# Side-chain substitutions at an antibody interface with ZapA

An arginine projects from a helix of ZapA, a cell division protein from Pseudomonadota, into the site examined here. Around it lie an aspartate and several aliphatic side chains, while a nearby loop presents proline, histidine and glutamate. The binder is an antibody Fv, numbered sequentially along each chain. All structures are computed rather than measured, so every effect on binding should be read as a prediction.

Target sequence: MAQQLPYEVITATGEKISFEFPLHAETQSAMRVSQLLTAVLGVVDRELRVLGNTANGDVMQALAMALAVRTAMLHAPYAVGRRLATDLAVGALGAAAHCVRDQGSVGHG

Starting design: VH: QVQLQESGPGLVKPSQTLSLTCSFSGFSANPVYIDIGWIRQPSGKGLEWLAHIRVADRKIYNPSLKSRLTISKDTSKNQVSLKITSVTAADTAVYFCAHRGLFKKILGYWGQGTLVTVSS VL: DIQMTQSTSSLSASVGDRVTITCRASQSIDSVLNWYQQKPGKAVKLLIYYASNLQSGVPSRFSGSGSGTDYTLTISSLQQEDFATYFCQQDKSDPLTFGQGTKLEIK

The two are predicted to dock like this:
Amino acid sequence: MAQQLPYEVITATGEKISFEFPLHAETQSAMRVSQLLTAVLGVVDRELRVLGNTANGDVMQALAMALAVRTAMLHAPYAVGRRLATDLAVGALGAAAHCVRDQGSVGHG
Amino acid sequence: QVQLQESGPGLVKPSQTLSLTCSFSGFSANPVYIDIGWIRQPSGKGLEWLAHIRVADRKIYNPSLKSRLTISKDTSKNQVSLKITSVTAADTAVYFCAHRGLFKKILGYWGQGTLVTVSS
Amino acid sequence: DIQMTQSTSSLSASVGDRVTITCRASQSIDSVLNWYQQKPGKAVKLLIYYASNLQSGVPSRFSGSGSGTDYTLTISSLQQEDFATYFCQQDKSDPLTFGQGTKLEIK
Repeated sequence: MAQQLPYEVITATGEKISFEFPLHAETQSAMRVSQLLTAVLGVVDRELRVLGNTANGDVMQALAMALAVRTAMLHAPYAVGRRLATDLAVGALGAAAHCVRDQGSVGHG
Repeated sequence: QVQLQESGPGLVKPSQTLSLTCSFSGFSANPVYIDIGWIRQPSGKGLEWLAHIRVADRKIYNPSLKSRLTISKDTSKNQVSLKITSVTAADTAVYFCAHRGLFKKILGYWGQGTLVTVSS
Repeated sequence: DIQMTQSTSSLSASVGDRVTITCRASQSIDSVLNWYQQKPGKAVKLLIYYASNLQSGVPSRFSGSGSGTDYTLTISSLQQEDFATYFCQQDKSDPLTFGQGTKLEIK
């Protein structure tokens, strides 16, 4: 059963951070979720390099507002969309508390 | 193949604590997203929502009953439990559990219900 | 709390009839209104969600309409298996609340 989405990022200092994000049974494509997540993080990373020092609070606020904008675009009553967005955020943030960090290994792949 | 089944004591004496269990199966979801609520129906009367346990054990109670209710989830057993303290005859009802899906946020799956009678 | 009122507690009808059941909310619920069917000894069955969307596996003779505070469930041609009690329920805000129910009886 596809209960989780494994996901990895590499920090600027070469640290590997591994996540196990929870998936809901109604998820249509874990692959598409992973691809979209990578694309979003990639765009943010590129903008941060171009603009120099951006405050972490500003980055987090922009991501939260992006979720809010996508929620407002849903073809569902607002109360339903807001609860969906909140539940997904809570699930993802809960998983982030248990991420695994791997120092200093820079291999292929 | 989603299934919910209530289990309860059948008969409870006044002033005791009523304990109910909802066993669920057929979900392939991560248990963190399970959202199960309890609804009761006294004989010949309407449906009354009691409580929900939502994502990450967020708990919502009917305000008129909140002081007497405790909901909890045991993901290792695929169970959600409800306790009602200090029961009276007014707590005699059929008790249902129901699953609220994440994307639609609707009570799409209900158990068959279990009758609890509060009597001396 | 949002009060849900089904002004008719009991309704008599014959097989083949068109039946309409109404539900009123004490304040606007933005179409976050669901309809359920209940038969004795059976699990409660969701029929309509968000006022007008037919749940999978529910016959097309069932339909829902309404907005704001006023909602209706319609059965276009009543069948023998449709004799049951029907409840509306709002999920706009906690606590979730149900209408008192409308029992549909054979005439």

Antibody residues are identified as heavy-chain or light-chain, and residues with no chain name belong to ZapA. Each variant is built on and compared with the current lead, initially the starting design.

## 1. Heavy-chain position 105

The first substitution is heavy-chain lysine 105 to glutamine, in CDR-H3. The lysine rests against ZapA's Val80 and Arg83 and forms a salt bridge with Asp87. The change is predicted to boost binding, and the variant becomes the current lead.

Glutamine keeps that packing, reaches Leu84 and hydrogen-bonds to both Arg83 and Asp87, although some CDR-H1 contacts lapse. A neutral amide probably suits these adjacent opposite charges better than a cation, which attracts one but repels the other.

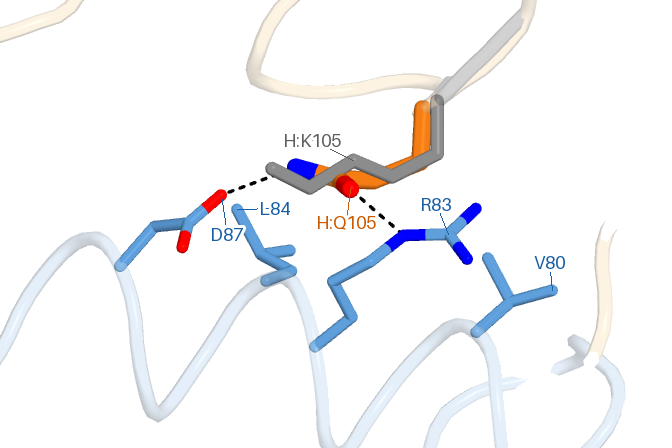
Heavy-chain lysine 105 (gray) to glutamine (orange), with ZapA's Val80, Arg83, Leu84 and Asp87 in blue. In every panel, a dashed line is a polar contact in that particular model; the text counts only contacts that most of the models share.

## 2. Heavy-chain positions 30 and 33

In CDR-H1, heavy-chain asparagine 30 to tyrosine accompanies heavy-chain tyrosine 33 to glycine. Both original residues touch Pro22, and the tyrosine also covers Leu23, His24 and Leu88. The pair is predicted to diminish binding.

Neither replacement holds a stable contact. Losing the ring that spans ZapA's loop and helix is a likely cause, though the two effects cannot be separated.

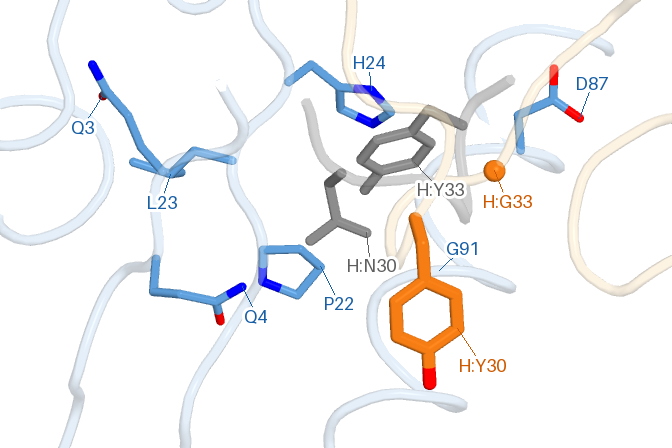
Heavy-chain asparagine 30 to tyrosine and tyrosine 33 to glycine, beside Pro22, Leu23 and His24.

## 3. Heavy-chain positions 54 and 103

This variant combines heavy-chain arginine 54 to isoleucine, in CDR-H2, with heavy-chain phenylalanine 103 to tyrosine, in CDR-H3. The arginine pairs with Asp87 but lies against the like-charged Arg83; the phenylalanine touches Glu26 and Thr27. Predicted binding is essentially unchanged, and the current lead stands.

Isoleucine only grazes Asp87, while tyrosine keeps a backbone hydrogen bond to Glu26 and exchanges Thr27 for Leu84. Removing the arginine may cancel an attraction and a repulsion together.

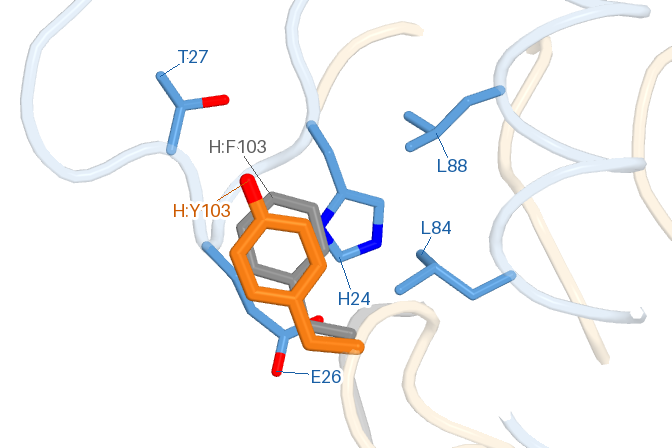
Heavy-chain phenylalanine 103 to tyrosine, with Glu26, Thr27 and Leu84.

## 4. Light-chain positions 50 and 91

Light-chain tyrosine 50 to glutamine is paired with light-chain aspartate 91 to tryptophan. The tyrosine, in CDR-L2, lies on Pro77 and Val80; the aspartate, in CDR-L3, holds Arg83 through a salt bridge and a backbone hydrogen bond. Binding is predicted to diminish sharply.

The antibody cannot be placed reliably, so its new contacts are unknown. Replacing Arg83's charge partner with a bulky ring is plausibly costly, as is giving up the tyrosine's packing.

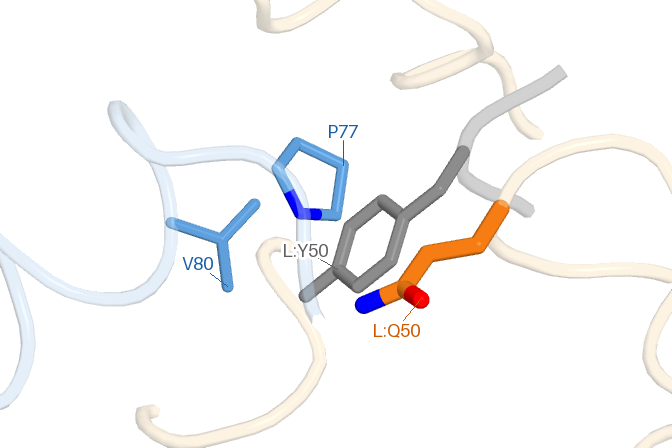
Light-chain tyrosine 50 to glutamine, beside Pro77 and Val80.

## 5. Heavy-chain positions 33 and 102

Here the heavy-chain substitutions are tyrosine 33 to proline and leucine 102 to valine. The tyrosine spans Pro22, Leu23, His24 and Leu88, and the CDR-H3 leucine meets His24, Leu84 and Asp87. Together they are predicted to diminish binding.

Proline scarcely reaches His24, valine retains only that residue, and neighboring CDR-H1 packing on Pro22 disappears. Both replacements seem too short to connect ZapA's loop with its helix.

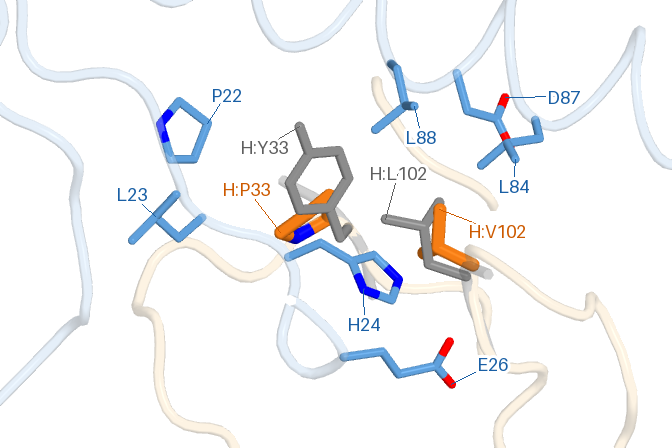
Heavy-chain tyrosine 33 to proline and leucine 102 to valine, with Pro22, His24, Leu84 and Leu88.

## 6. Heavy-chain position 102 and light-chain position 29

Heavy-chain leucine 102 to phenylalanine comes with light-chain isoleucine 29 to valine, in CDR-L1. The leucine contacts His24, Leu84 and Asp87, whereas the isoleucine has no lasting contact with ZapA. The prediction is for similar binding, and neither is kept.

Phenylalanine preserves the leucine's contacts, adding Leu88 and a backbone hydrogen bond to Glu26; valine stays off the target. There appears to be room for a larger hydrophobe, but the added contacts bring no evident benefit.

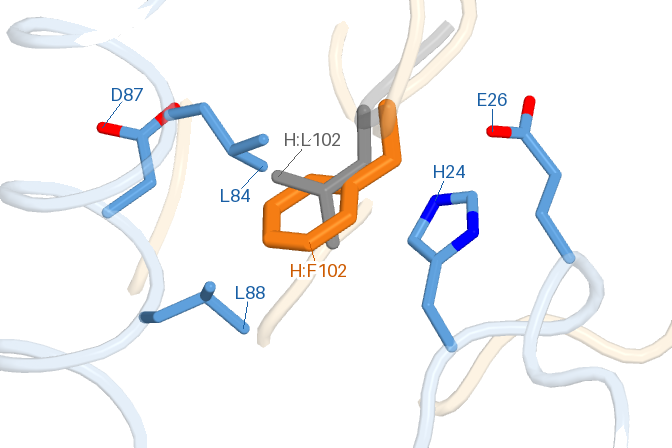
Heavy-chain leucine 102 to phenylalanine, among His24, Glu26, Leu84, Asp87 and Leu88.

## 7. Heavy-chain position 54

Heavy-chain arginine 54 to tyrosine, made alone, replaces the residue that pairs with Asp87 and abuts Arg83. Modeled binding stays level, so the current lead remains.

Tyrosine merely brushes Asp87, and heavy-chain Arg58 settles against Val90. As with isoleucine, relief from repulsion may offset the lost salt bridge.

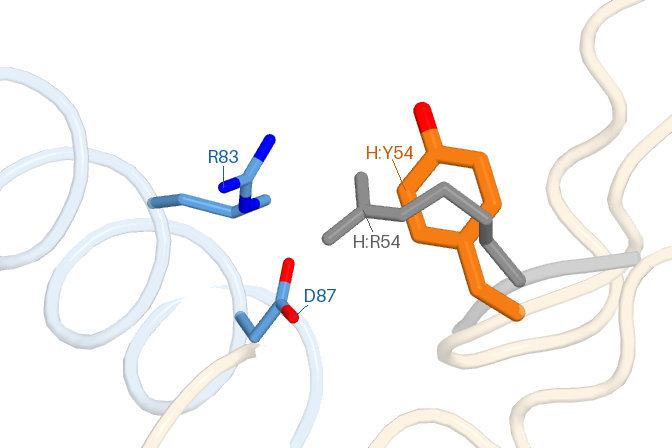
Heavy-chain arginine 54 to tyrosine, near Arg83 and Asp87.

## 8. Light-chain position 50

Light-chain tyrosine 50 to glycine alters a residue lying over Pro77 and Val80. This substitution is predicted to diminish binding.

Glycine makes no persistent contact, and heavy-chain Gln105 loses its backbone hydrogen bond to Arg83, although heavy-chain Leu102 gains Leu88. With no accompanying change, the result suggests that covering this nonpolar patch matters.

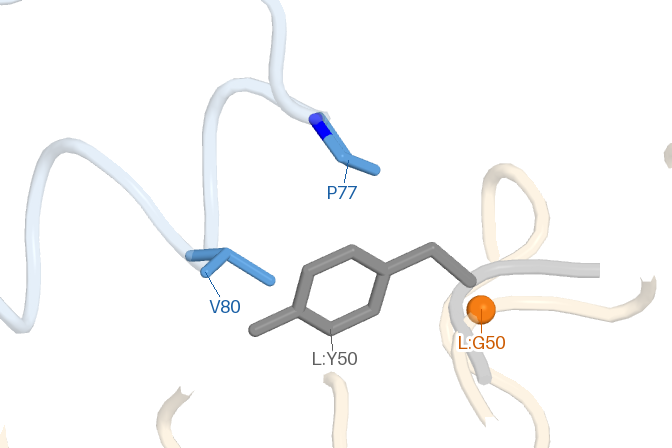
Light-chain tyrosine 50 to glycine, with Pro77 and Val80.

## 9. Heavy-chain position 28 and light-chain position 30

Heavy-chain serine 28 to glycine is combined with light-chain aspartate 30 to glycine. The serine skims Leu23, His24 and Ala25, and the aspartate skims Pro77. No appreciable change in binding is predicted, and the variant is set aside.

Both glycines remain marginal, while heavy-chain Tyr33 gains a hydrogen bond to the Pro22 backbone. The original side chains probably contribute little from the rim.

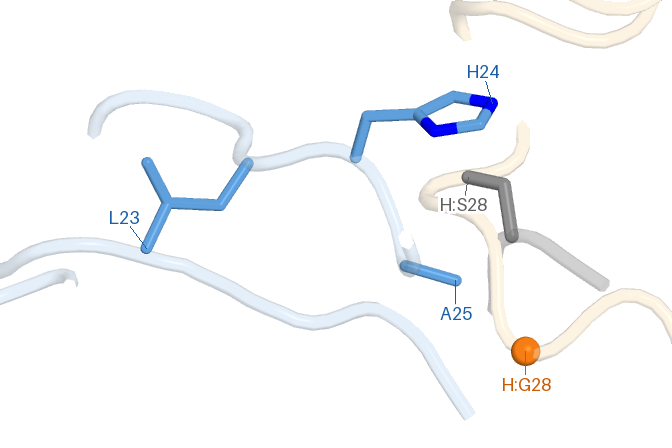
Heavy-chain serine 28 to glycine, beside Leu23, His24 and Ala25.

## 10. Heavy-chain positions 55, 56 and 100

The heavy-chain substitutions are valine 55 to tyrosine, alanine 56 to serine and arginine 100 to serine. The valine sits against Asp87, the alanine grazes Val90, and the arginine touches Arg83 despite their shared charge. The combination is predicted to diminish binding.

No dependable arrangement of the complex emerges, so contacts cannot explain the result. Tyrosine may crowd the helix, or the arginine may provide support that outweighs its charge.

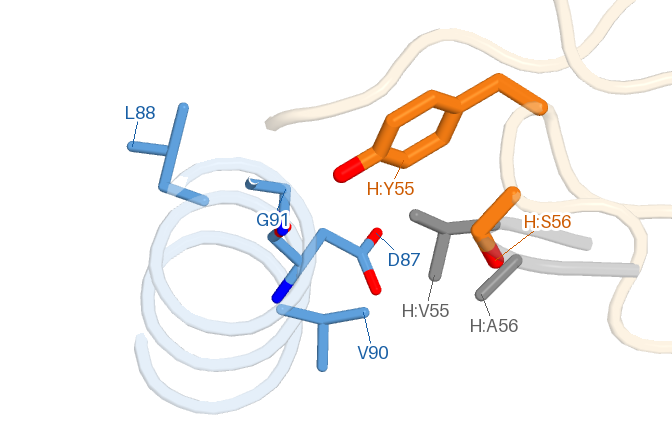
Heavy-chain valine 55 to tyrosine and alanine 56 to serine, overlaid on the current lead's pose near Asp87 and Val90.

## 11. Heavy-chain position 103 and light-chain positions 50 and 91

Heavy-chain phenylalanine 103 to arginine joins light-chain tyrosine 50 to valine and light-chain aspartate 91 to valine. The phenylalanine contacts Glu26 and Thr27, the tyrosine covers Pro77 and Val80, and the aspartate pairs with Arg83. These changes are predicted to diminish binding greatly.

The variant's position on ZapA is uncertain. It alters the same light-chain residues as variant 4, which implicates that pair without excluding harm from the new arginine.

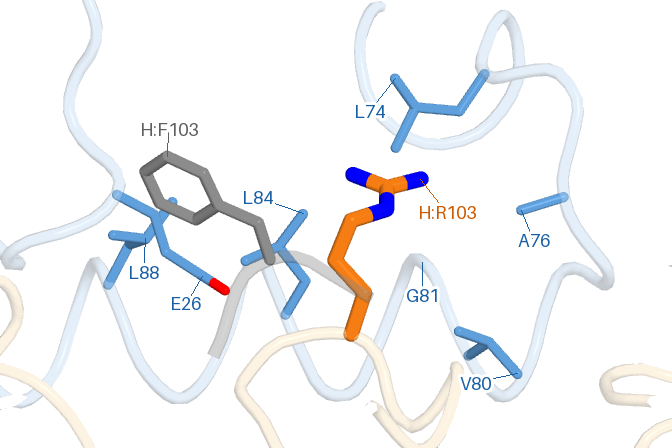
Heavy-chain phenylalanine 103 to arginine, superimposed on the current lead's pose with Glu26, Val80 and Leu84.

## 12. Heavy-chain positions 30 and 54

Heavy-chain asparagine 30 to serine is tested with heavy-chain arginine 54 to tyrosine. The asparagine touches Pro22, and the arginine contacts Arg83 and Asp87. Binding is expected to hold steady, leaving the current lead in place.

Serine keeps Pro22 and makes a backbone-to-backbone hydrogen bond with Leu23, while tyrosine again hardly reaches Asp87. Elsewhere, heavy-chain Ala29 and Arg58 gain packing as heavy-chain Gln105 loses contacts, and these shifts may balance.

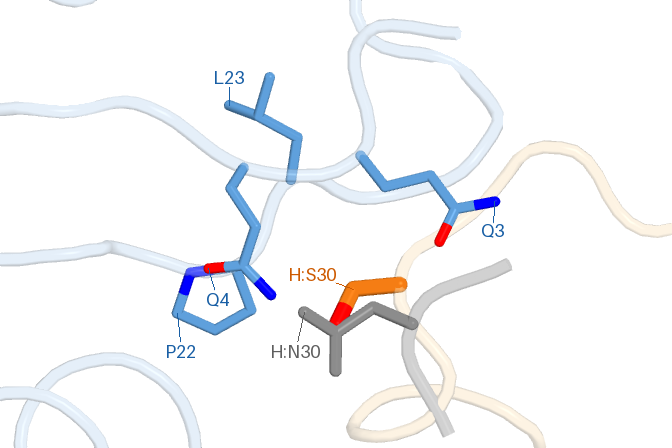
Heavy-chain asparagine 30 to serine, with Gln3, Gln4, Pro22 and Leu23.

## 13. Heavy-chain position 101 and light-chain position 92

Heavy-chain glycine 101 to arginine accompanies light-chain lysine 92 to tyrosine. The CDR-H3 glycine lies just within reach of Glu26, and the CDR-L3 lysine brushes Ala79 and Arg83. The pair is predicted to boost binding, and both enter the current lead.

Arginine forms a salt bridge with Glu26 and tyrosine rests on Ala79, although heavy-chain Gln105 loses its backbone hydrogen bond to Arg83. The new charge pair, the added packing or the removal of a cation near Arg83 could each be responsible.

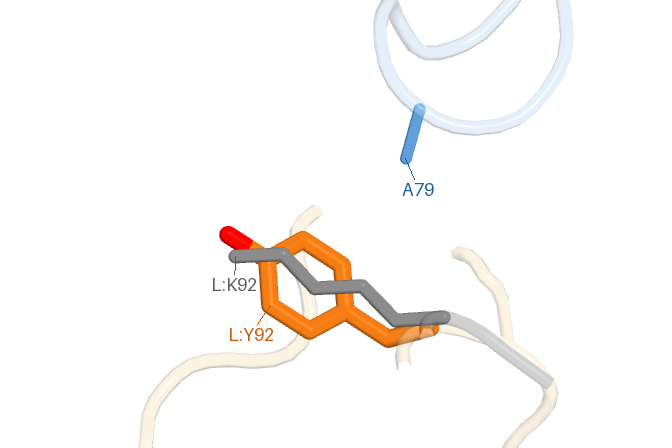
Light-chain lysine 92 to tyrosine, beside Ala79.

## 14. Heavy-chain positions 54 and 108

This variant carries heavy-chain arginine 54 to lysine and heavy-chain glycine 108 to alanine. In the current lead the arginine abuts Arg83 and no longer pairs with Asp87; the CDR-H3 glycine has no stable target contact. A boost in binding is predicted, and both substitutions are carried forward.

Lysine forms a salt bridge with Asp87 without pressing on Arg83, and heavy-chain Leu102 gains a backbone hydrogen bond to Glu26. Unlike isoleucine or tyrosine, lysine may relieve repulsion while supplying attraction. Alanine stays off the target but could help by stiffening its loop.

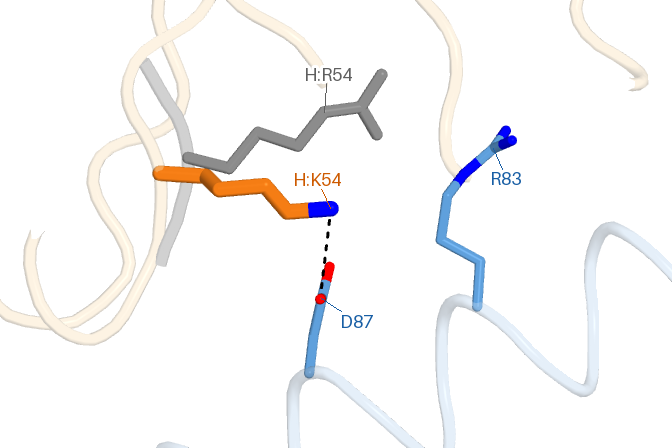
Heavy-chain arginine 54 to lysine, with Arg83 and Asp87.

## 15. Heavy-chain position 33 and light-chain position 32

Heavy-chain tyrosine 33 to tryptophan is paired with light-chain valine 32 to tyrosine. The original tyrosine contacts Pro22 through His24, Leu88 and Gly91, and the CDR-L1 valine touches Pro77 and Val80. The variant is predicted to diminish binding severely.

Both replacements retain those contacts, and the new tyrosine adds Ala76. However, light-chain Tyr50 loses Pro77 and light-chain Tyr92 loses Ala79. Extra bulk may displace these neighbors, though neither substitution can be blamed alone.

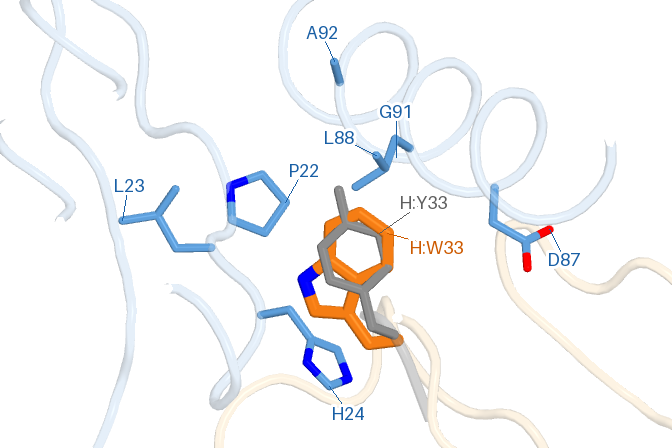
Heavy-chain tyrosine 33 to tryptophan, among Pro22, Leu23, His24, Leu88 and Gly91.

## 16. Heavy-chain positions 29 and 103 and light-chain position 30

Heavy-chain alanine 29 to isoleucine and phenylalanine 103 to leucine come with light-chain aspartate 30 to glutamate. The alanine touches Ala25, the phenylalanine meets His24, Glu26 and Thr27, and the aspartate skims Pro77 through Ala79. Computed binding hardly moves, and the variant is not retained.

Isoleucine loses Ala25, glutamate stays peripheral, and leucine trades Thr27 for Leu84. Heavy-chain Asn30 and Tyr33 gain hydrogen bonds, though the asparagine leaves Pro22. Leucine appears an adequate substitute for the ring, unless opposing effects mask a difference.

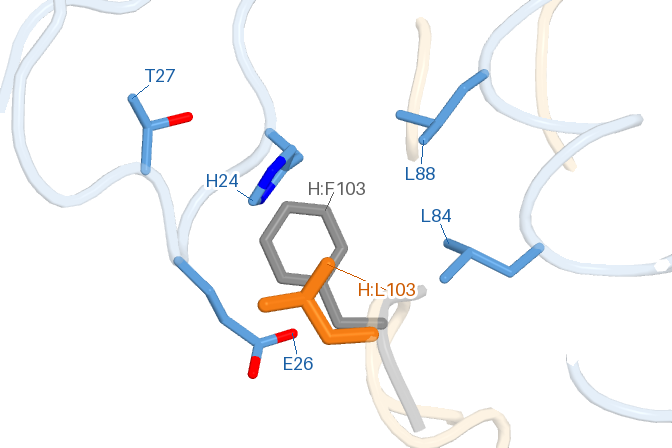
Heavy-chain phenylalanine 103 to leucine, with His24, Glu26, Thr27 and Leu84.

## 17. Heavy-chain positions 35, 56 and 103

The heavy-chain substitutions here are aspartate 35 to asparagine, alanine 56 to glycine and phenylalanine 103 to leucine. The CDR-H1 aspartate lies near the like-charged Asp87, the alanine grazes Val90, and the phenylalanine contacts His24, Glu26 and Thr27. Predicted to boost binding, this variant becomes the current lead.

Asparagine and glycine touch ZapA only lightly. Leucine again reaches Leu84, but the CDR-H3 backbone hydrogen bonds to Glu26 lapse. Heavy-chain Arg58 now pairs with Asp87 and rests on Val90. Because leucine also appears in the neutral variant 16, removing the negative charge is an attractive explanation, although glycine may help by letting CDR-H2 adjust.

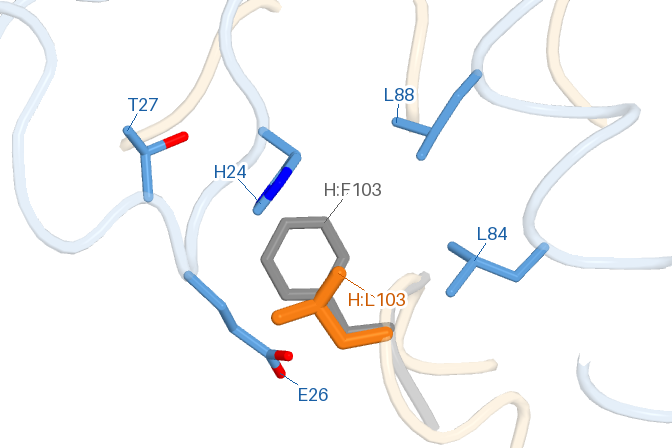
Heavy-chain phenylalanine 103 to leucine, near His24, Glu26, Leu84 and Leu88.

## 18. Heavy-chain positions 56 and 103

Heavy-chain glycine 56 to arginine is combined with heavy-chain leucine 103 to asparagine. The glycine brushes Val90, and the leucine contacts His24, Glu26 and Leu84. Binding is predicted to stay much the same, and neither is adopted.

Arginine lies along Val90, Gly91 and Gly94, hydrogen-bonding to the backbone of the first two. Backbone hydrogen bonds to Glu26 return, but asparagine gives up His24 and Leu84, and heavy-chain Arg58 loses its salt bridge. Gains and losses seem to cancel.

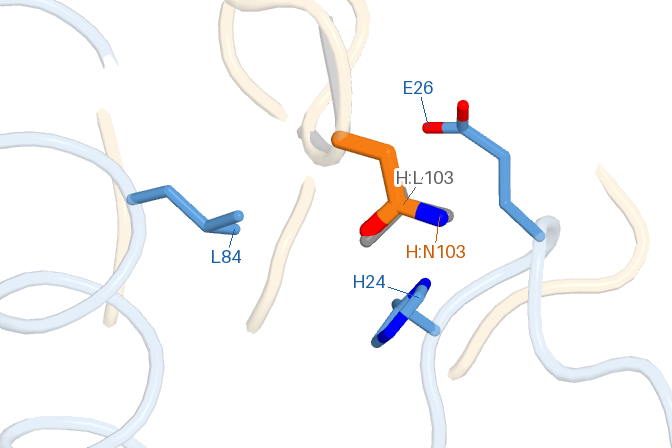
Heavy-chain leucine 103 to asparagine, with His24, Glu26 and Leu84.

## The resulting design and what the predictions favor

Variant 17 is the best design overall, with a confidently modeled interface and predicted binding far better than at the start. It carries heavy-chain Asn35, Lys54, Gly56, Arg101, Leu103, Gln105 and Ala108, together with light-chain Tyr92.

Final design: VH: QVQLQESGPGLVKPSQTLSLTCSFSGFSANPVYINIGWIRQPSGKGLEWLAHIKVGDRKIYNPSLKSRLTISKDTSKNQVSLKITSVTAADTAVYFCAHRRLLKQILAYWGQGTLVTVSS VL: DIQMTQSTSSLSASVGDRVTITCRASQSIDSVLNWYQQKPGKAVKLLIYYASNLQSGVPSRFSGSGSGTDYTLTISSLQQEDFATYFCQQDYSDPLTFGQGTKLEIK

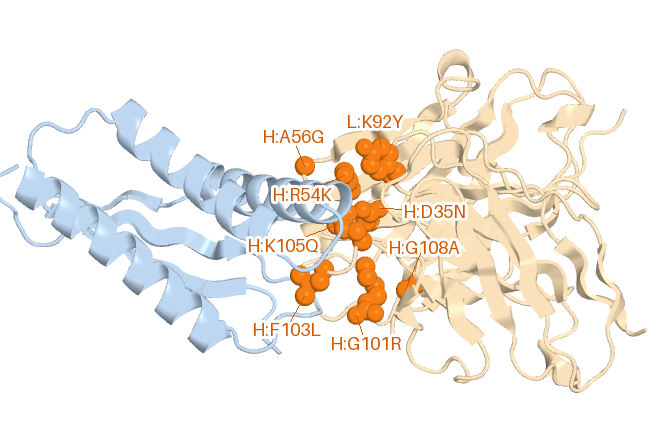
The final complex, with ZapA pale blue, the antibody pale orange and side chains that differ from the start as orange spheres.

The predictions favor close matching of ZapA's charges. The clearest case is a neutral amide at heavy-chain position 105, beside both Arg83 and Asp87. Light-chain Asp91 pairs with Arg83, heavy-chain Lys54 and Arg58 with Asp87, and heavy-chain Arg101 with Glu26. Uncharged residues at heavy-chain position 35 and light-chain position 92 fit the same pattern, although their evidence comes from combined substitutions.

For packing, the models favor tyrosine at heavy-chain position 33 and leucine or phenylalanine at heavy-chain position 102, each spanning ZapA's loop and helix. Light-chain Tyr50 and the compact light-chain Val32 cover Pro77 and Val80. Heavy-chain position 103 and the rim appear more permissive.

The changes to avoid, on these predictions, are shrinking the spanning side chains, stripping the ring from light-chain position 50, enlarging heavy-chain Tyr33 and light-chain Val32 together, and probably depriving Arg83 of its acidic partner.